User: How does this starting design sit on its target? The design is a 63-residue minibinder, and the target is a response regulatory domain-containing protein from an unclassified Bosea.

Target: MDGPTGGPRVLILEDEAIIAMDVEGILTDAGFDVMATVASCAAAMDWLVADRVDVALLDLDLLDGSSDLVARRLNDLGIPFVVFSGSSQKNETIHPVFLTGGWLEKPSPAERIVAAVRQAVLPEPVA

Starting binder: SLEKEKIYLEILEKFKKLPKEKIIYTSLYKNGEITEEEFEEFLEKNIKTRAKLREKYYSTFMN

Model: Two binder helices lie against a largely helical patch. On the first, Y8, I11, L12 and F15 surround target I18, K16 touches target M21, and K22 pairs with target D29. On the second, R50 and R54 meet the target's acidic D22, R50 also reaches D29, and Y57 and Y58 cover target I19. All structures and binding changes here are computed, with no measurement to confirm them.

User: Take that design as the template, the best so far. Should a variant with R to L at position 50 and R to S at position 54 bind worse?

Model: Yes, it is predicted to bind far worse, with no reliable pose. Both arginines form salt bridges to target D22, and R50 another to D29. Neutral side chains cannot replace these, though the two substitutions cannot be judged separately.

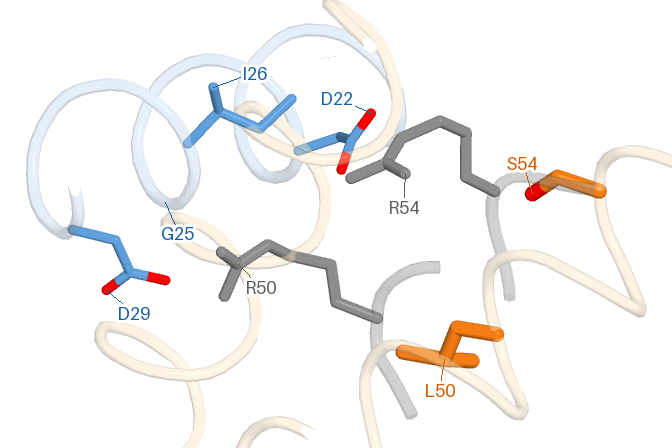
R to L at position 50 and R to S at position 54, overlaid on the template pose by target D22 and D29, with old side chains gray, new ones orange and target residues blue. These views use one predicted model apiece and draw its polar contacts as dashes; only those that persist from model to model count as bonds in the text.

User: What is the expected affinity change for F to E at position 15 with Y to Q at position 58?

Model: A large predicted decrease, and the placement becomes uncertain. F15 packs against target I18, M21 and D22, and Y58 against I19, K106 and P107. Polar replacements probably cover these surfaces poorly, and glutamate may also repel D22.

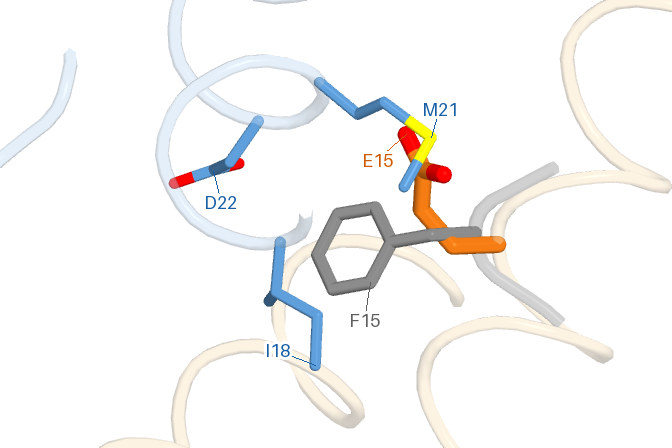
F to E at position 15, overlaid on the template pose near target I18, M21 and D22.

User: How do I to A at position 47 and R to I at position 50 affect the favourability of binding?

Model: It drops sharply in the prediction, leaving no dependable pose. I47 only grazes target D29, so losing the R50 salt bridges is the likelier cause, although this pair does not isolate it.

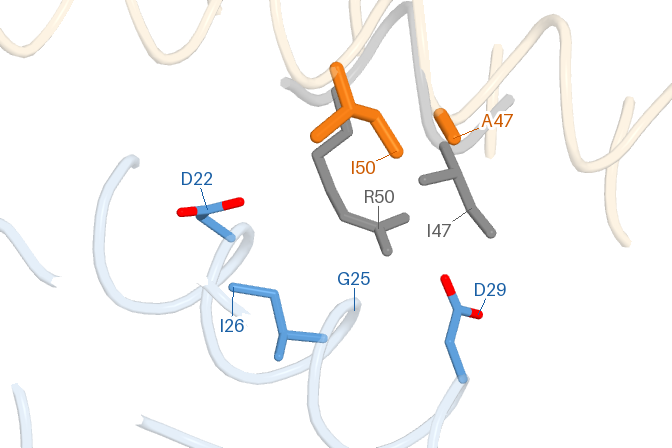
I to A at position 47 and R to I at position 50, overlaid on the template pose by target D22, G25 and D29.

User: With E to K at position 36 and K to E at position 52, does the variant retain, exceed or fall short of the template's binding?

Model: It is predicted to exceed it, and becomes the template. Both positions are on the second helix, and neither touches the target steadily before or after. The contacts do not explain the gain or show which substitution matters.

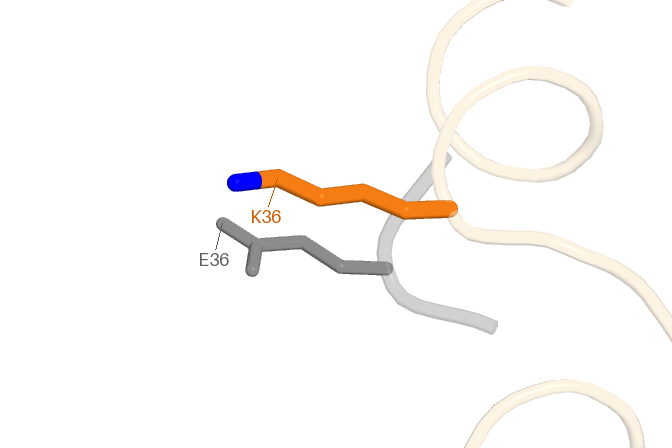
E to K at position 36, with no target residue near enough to draw.

User: Does R to W at position 54 make a weaker binder?

Model: Yes, a much weaker one by prediction, with no settled pose. R54 both packs against target D22 and pairs with its charge. Tryptophan is bulky and neutral, which suggests that this spot needs the arginine's charge, its flexible shape, or both.

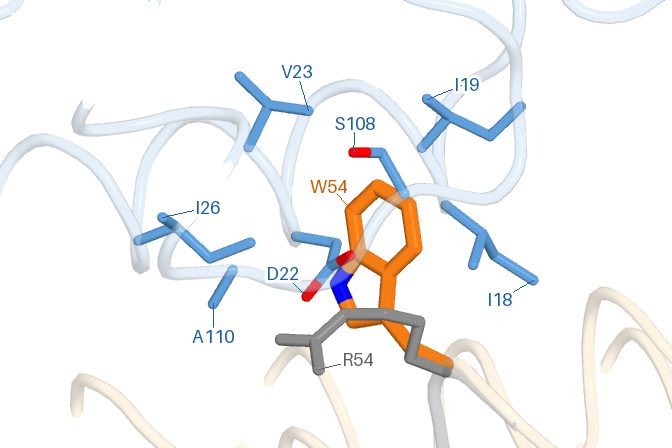
R to W at position 54, overlaid on the template pose near target I19, D22 and I26.

User: Rate F to L at position 15 with R to K at position 50: helps, hurts or neutral?

Model: It hurts badly in the model, and no trustworthy pose emerges. In this template F15 covers target I18, M21 and D22, while R50 rests on G25. Keeping one side chain hydrophobic and the other positive is not enough, so shape may matter at either position.

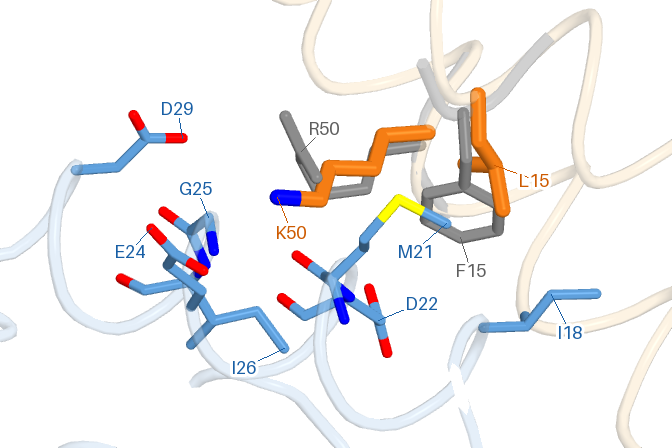
F to L at position 15 and R to K at position 50, overlaid on the template pose by target I18, M21, D22 and G25.

User: Should Y to A at position 8 with I to V at position 11 bind worse than the template?

Model: Yes, far worse is the prediction, with the docking unresolved. Y8 hydrogen-bonds to target E16 and packs on E16 and I18, and I11 also touches I18. Shrinking both removes the hydroxyl and probably leaves I18 less covered.

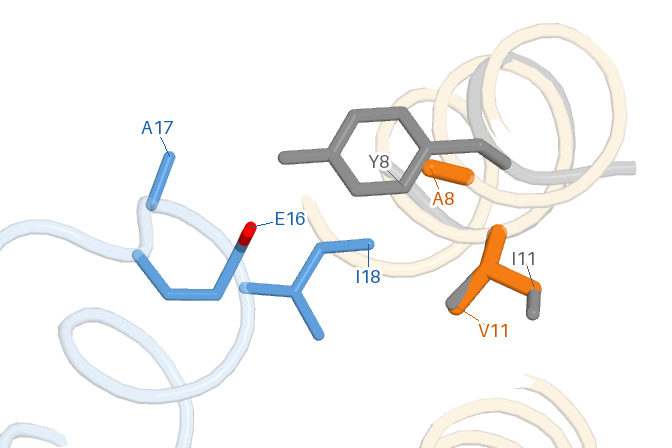
Y to A at position 8 and I to V at position 11, overlaid on the template pose near target E16 and I18.

User: What affinity change is expected from L to F at position 12 with Y to M at position 58?

Model: A steep computed decrease, without a convincing pose. L12 sits against target I18 and M21, where a ring might crowd the fit. Methionine gives up the flat face that Y58 lays on target I19, K106 and P107. Either could be responsible.

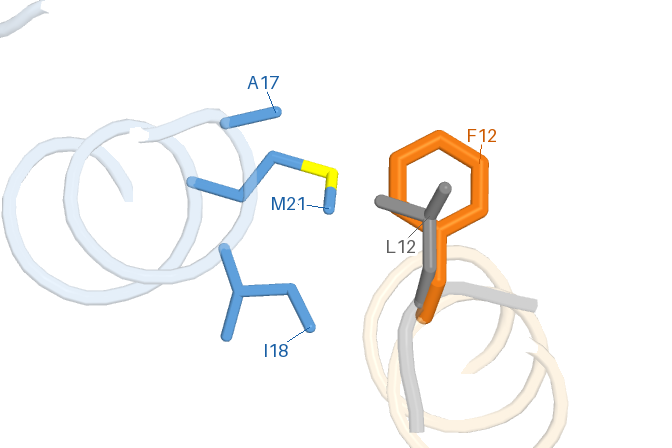
L to F at position 12, near target A17, I18 and M21.

User: How does E to D at position 55 affect the favourability of binding?

Model: It goes up in the prediction, and this substitution joins the template. Neither the glutamate nor the shorter aspartate has a steady target contact. Nearby on the same helix, R50 gains packing against target D22, so the benefit may be indirect.

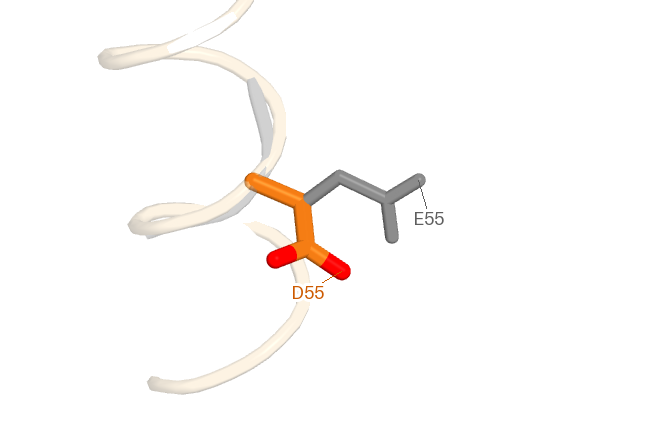
E to D at position 55, with no target residue within drawing range.

User: Does Y to L at position 57 retain, exceed or fall short of the template's binding?

Model: It is predicted to fall far short, with no clear placement. Y57 spans target E16, I18 and I19. Leucine is hydrophobic too, but probably lacks the reach and polar tip to serve both the isoleucines and the glutamate.

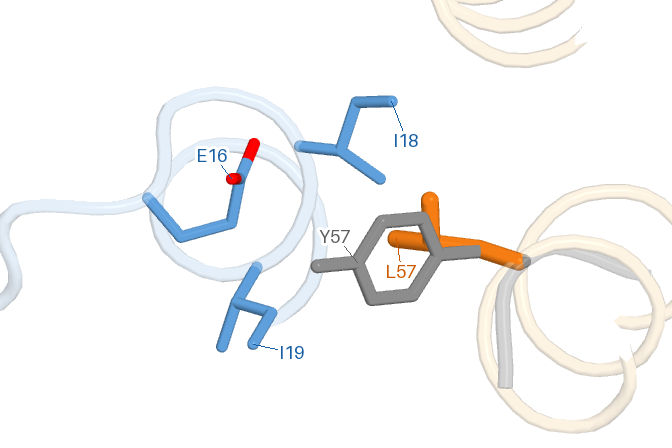
Y to L at position 57, overlaid on the template pose by target E16, I18 and I19.

User: Is the binder weaker with K to S at position 16?

Model: Yes, it is modelled as much weaker. K16 packs on target M21, which serine hardly reaches, and binder R50 also loses its packing on target D22. The lysine's long carbon chain seems useful, and its charge may also suit this acidic target.

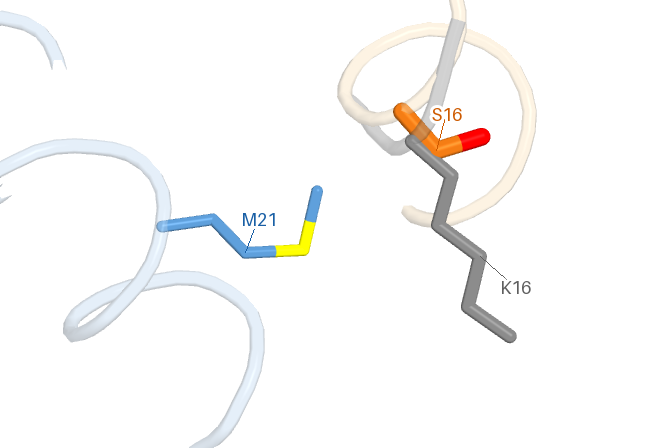
K to S at position 16, beside target M21.

User: Does F to H at position 15 with Y to A at position 58 help, hurt or make no difference?

Model: It is predicted to hurt greatly, and the pose is unreliable. Histidine brings a polar ring to the F15 site on target I18 and M21, while alanine removes the ring covering target I19 and P107. Their shares of the loss are unknown.

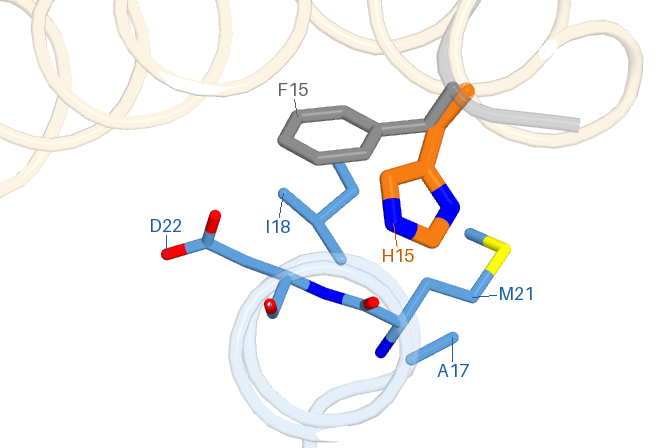
F to H at position 15, overlaid on the template pose near target I18, M21 and D22.

User: Should Y to K at position 8 with K to R at position 22 bind worse?

Model: Yes, far worse in the prediction. K8 replaces the tyrosine's hydrogen bond to target E16 with a salt bridge and still touches I18, but no longer packs on E16. R22 keeps the salt bridge to target D29. The lost ring is a plausible cause, though unproven, and the added salt bridge does not rescue the variant.

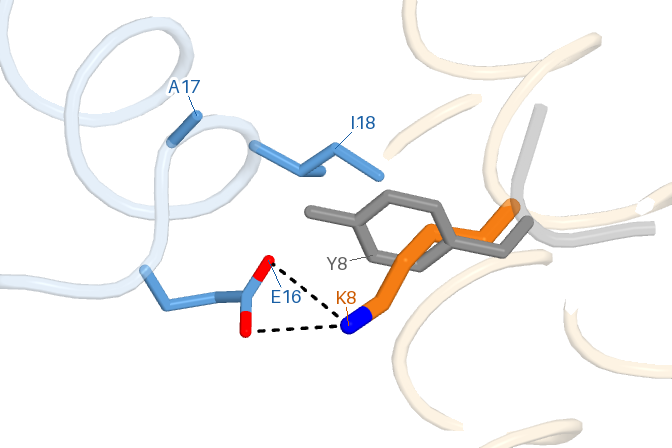
Y to K at position 8, by target E16, A17 and I18.

User: What is the expected affinity change for F to Y at position 15?

Model: A large predicted decrease. Tyrosine keeps the packing on target I18, M21 and D22 and adds a hydrogen bond to D22, so the contacts alone do not explain it. Perhaps the hydroxyl is costly to bury, or it disturbs the binder arginines around D22.

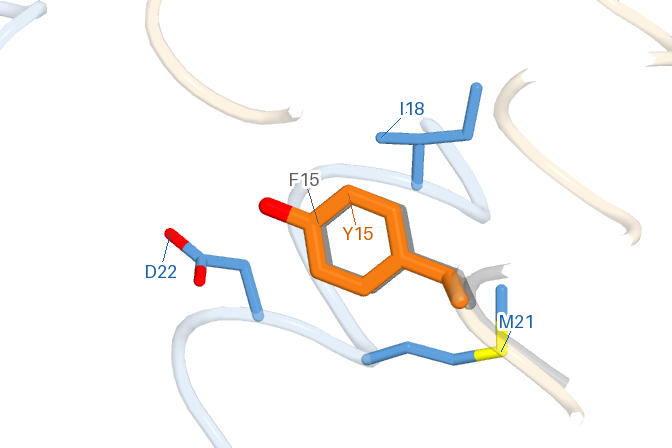
F to Y at position 15, near target I18, M21 and D22.

User: How is the favourability of binding affected by L to V at position 12?

Model: It is essentially unaffected in the model, and the template keeps L12. Valine packs on target I18 and M21 as leucine does, although binder K16 loses its packing on M21. A smaller hydrophobic side chain appears sufficient here.

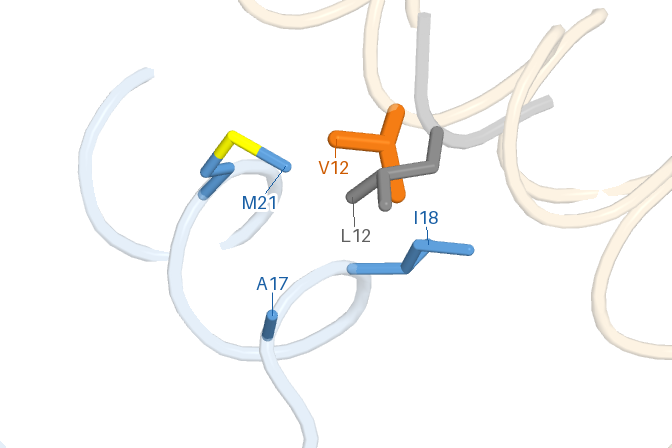
L to V at position 12, beside target I18 and M21.

User: Does R to Y at position 50 retain, exceed or fall short of the template's binding?

Model: It falls far short by prediction, and no stable placement is found. In this template R50 lies along target D22, G25 and I26 and forms salt bridges to D22 and D29. An uncharged, rigid ring presumably cannot span those acids in the same way.

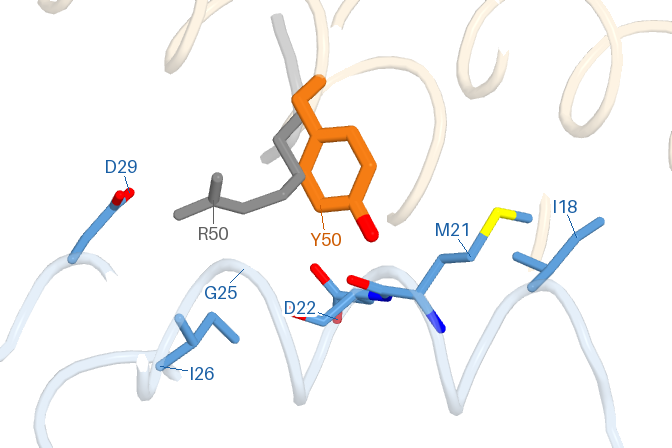
R to Y at position 50, overlaid on the template pose by target D22, G25, I26 and D29.

User: Does Y to W at position 58 weaken the binder?

Model: Yes, it is predicted to be weaker. Tryptophan packs on target I19, K106 and P107, just as tyrosine does. The contacts give no clear reason, though the larger ring may fit less well.

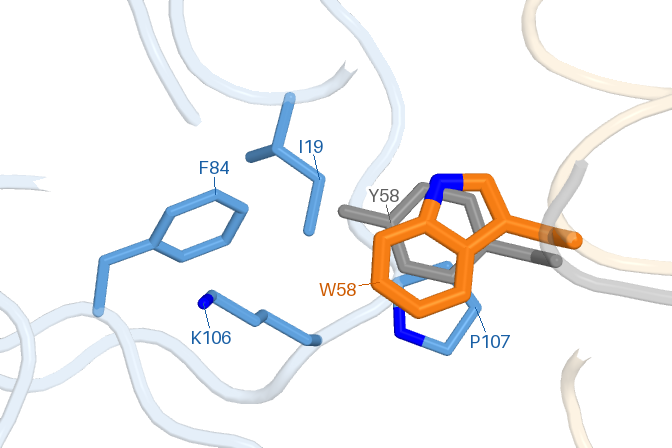
Y to W at position 58, near target I19, F84, K106 and P107.

User: Rate F to M at position 15: helps, hurts or neutral?

Model: It helps in the prediction, and the substitution is carried forward. Methionine touches the same target residues as phenylalanine: I18, M21 and D22. Its flexible, unbranched chain may settle among them more easily than a ring.

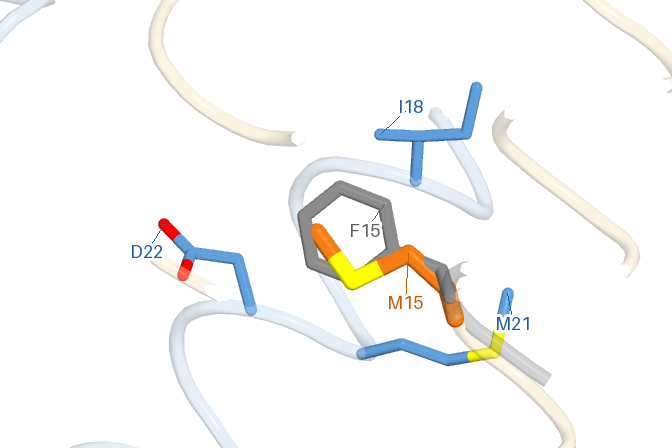
F to M at position 15, by target I18, M21 and D22.

User: Which design is best overall?

Model: The one combining F to M at position 15, E to K at position 36, K to E at position 52 and E to D at position 55. It is predicted to bind far better than the start, with a confidently modelled interface. There, Y57 also hydrogen-bonds to target E16, R50 hydrogen-bonds to the backbone of target G25, and I47 packs on target D29.

Final binder: SLEKEKIYLEILEKMKKLPKEKIIYTSLYKNGEITKEEFEEFLEKNIKTRAELRDKYYSTFMN

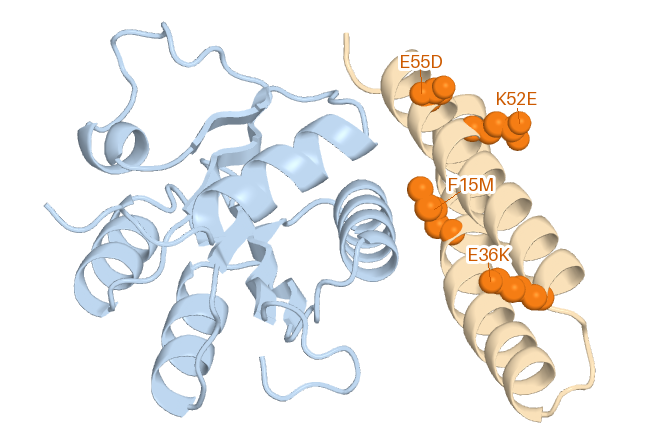
The whole final complex, with the target pale blue, the binder pale orange and the side chains that differ from the start as orange spheres.

User: What does this target want from a binder?

Model: The predictions favor hydrophobic cover for target I18, I19 and M21, with positive side chains facing D22 and D29. On the binder's first helix, methionine does best among the residues tried at position 15, leucine or valine suits position 12, and the long K16 outperforms serine. Y8, I11 and K22 look worth keeping, although they change only in paired substitutions. On the second helix, the predictions favor arginines at 50 and 54 and tyrosines at 57 and 58. Away from the interface, they favor D55 and the pair K36 and E52.

They disfavor neutral replacements for the arginines, tyrosine at 15, leucine at 57 and tryptophan at 58. An extra hydrogen bond or salt bridge is not enough reason to keep a substitution, since variants that gain one here are still predicted to bind far worse.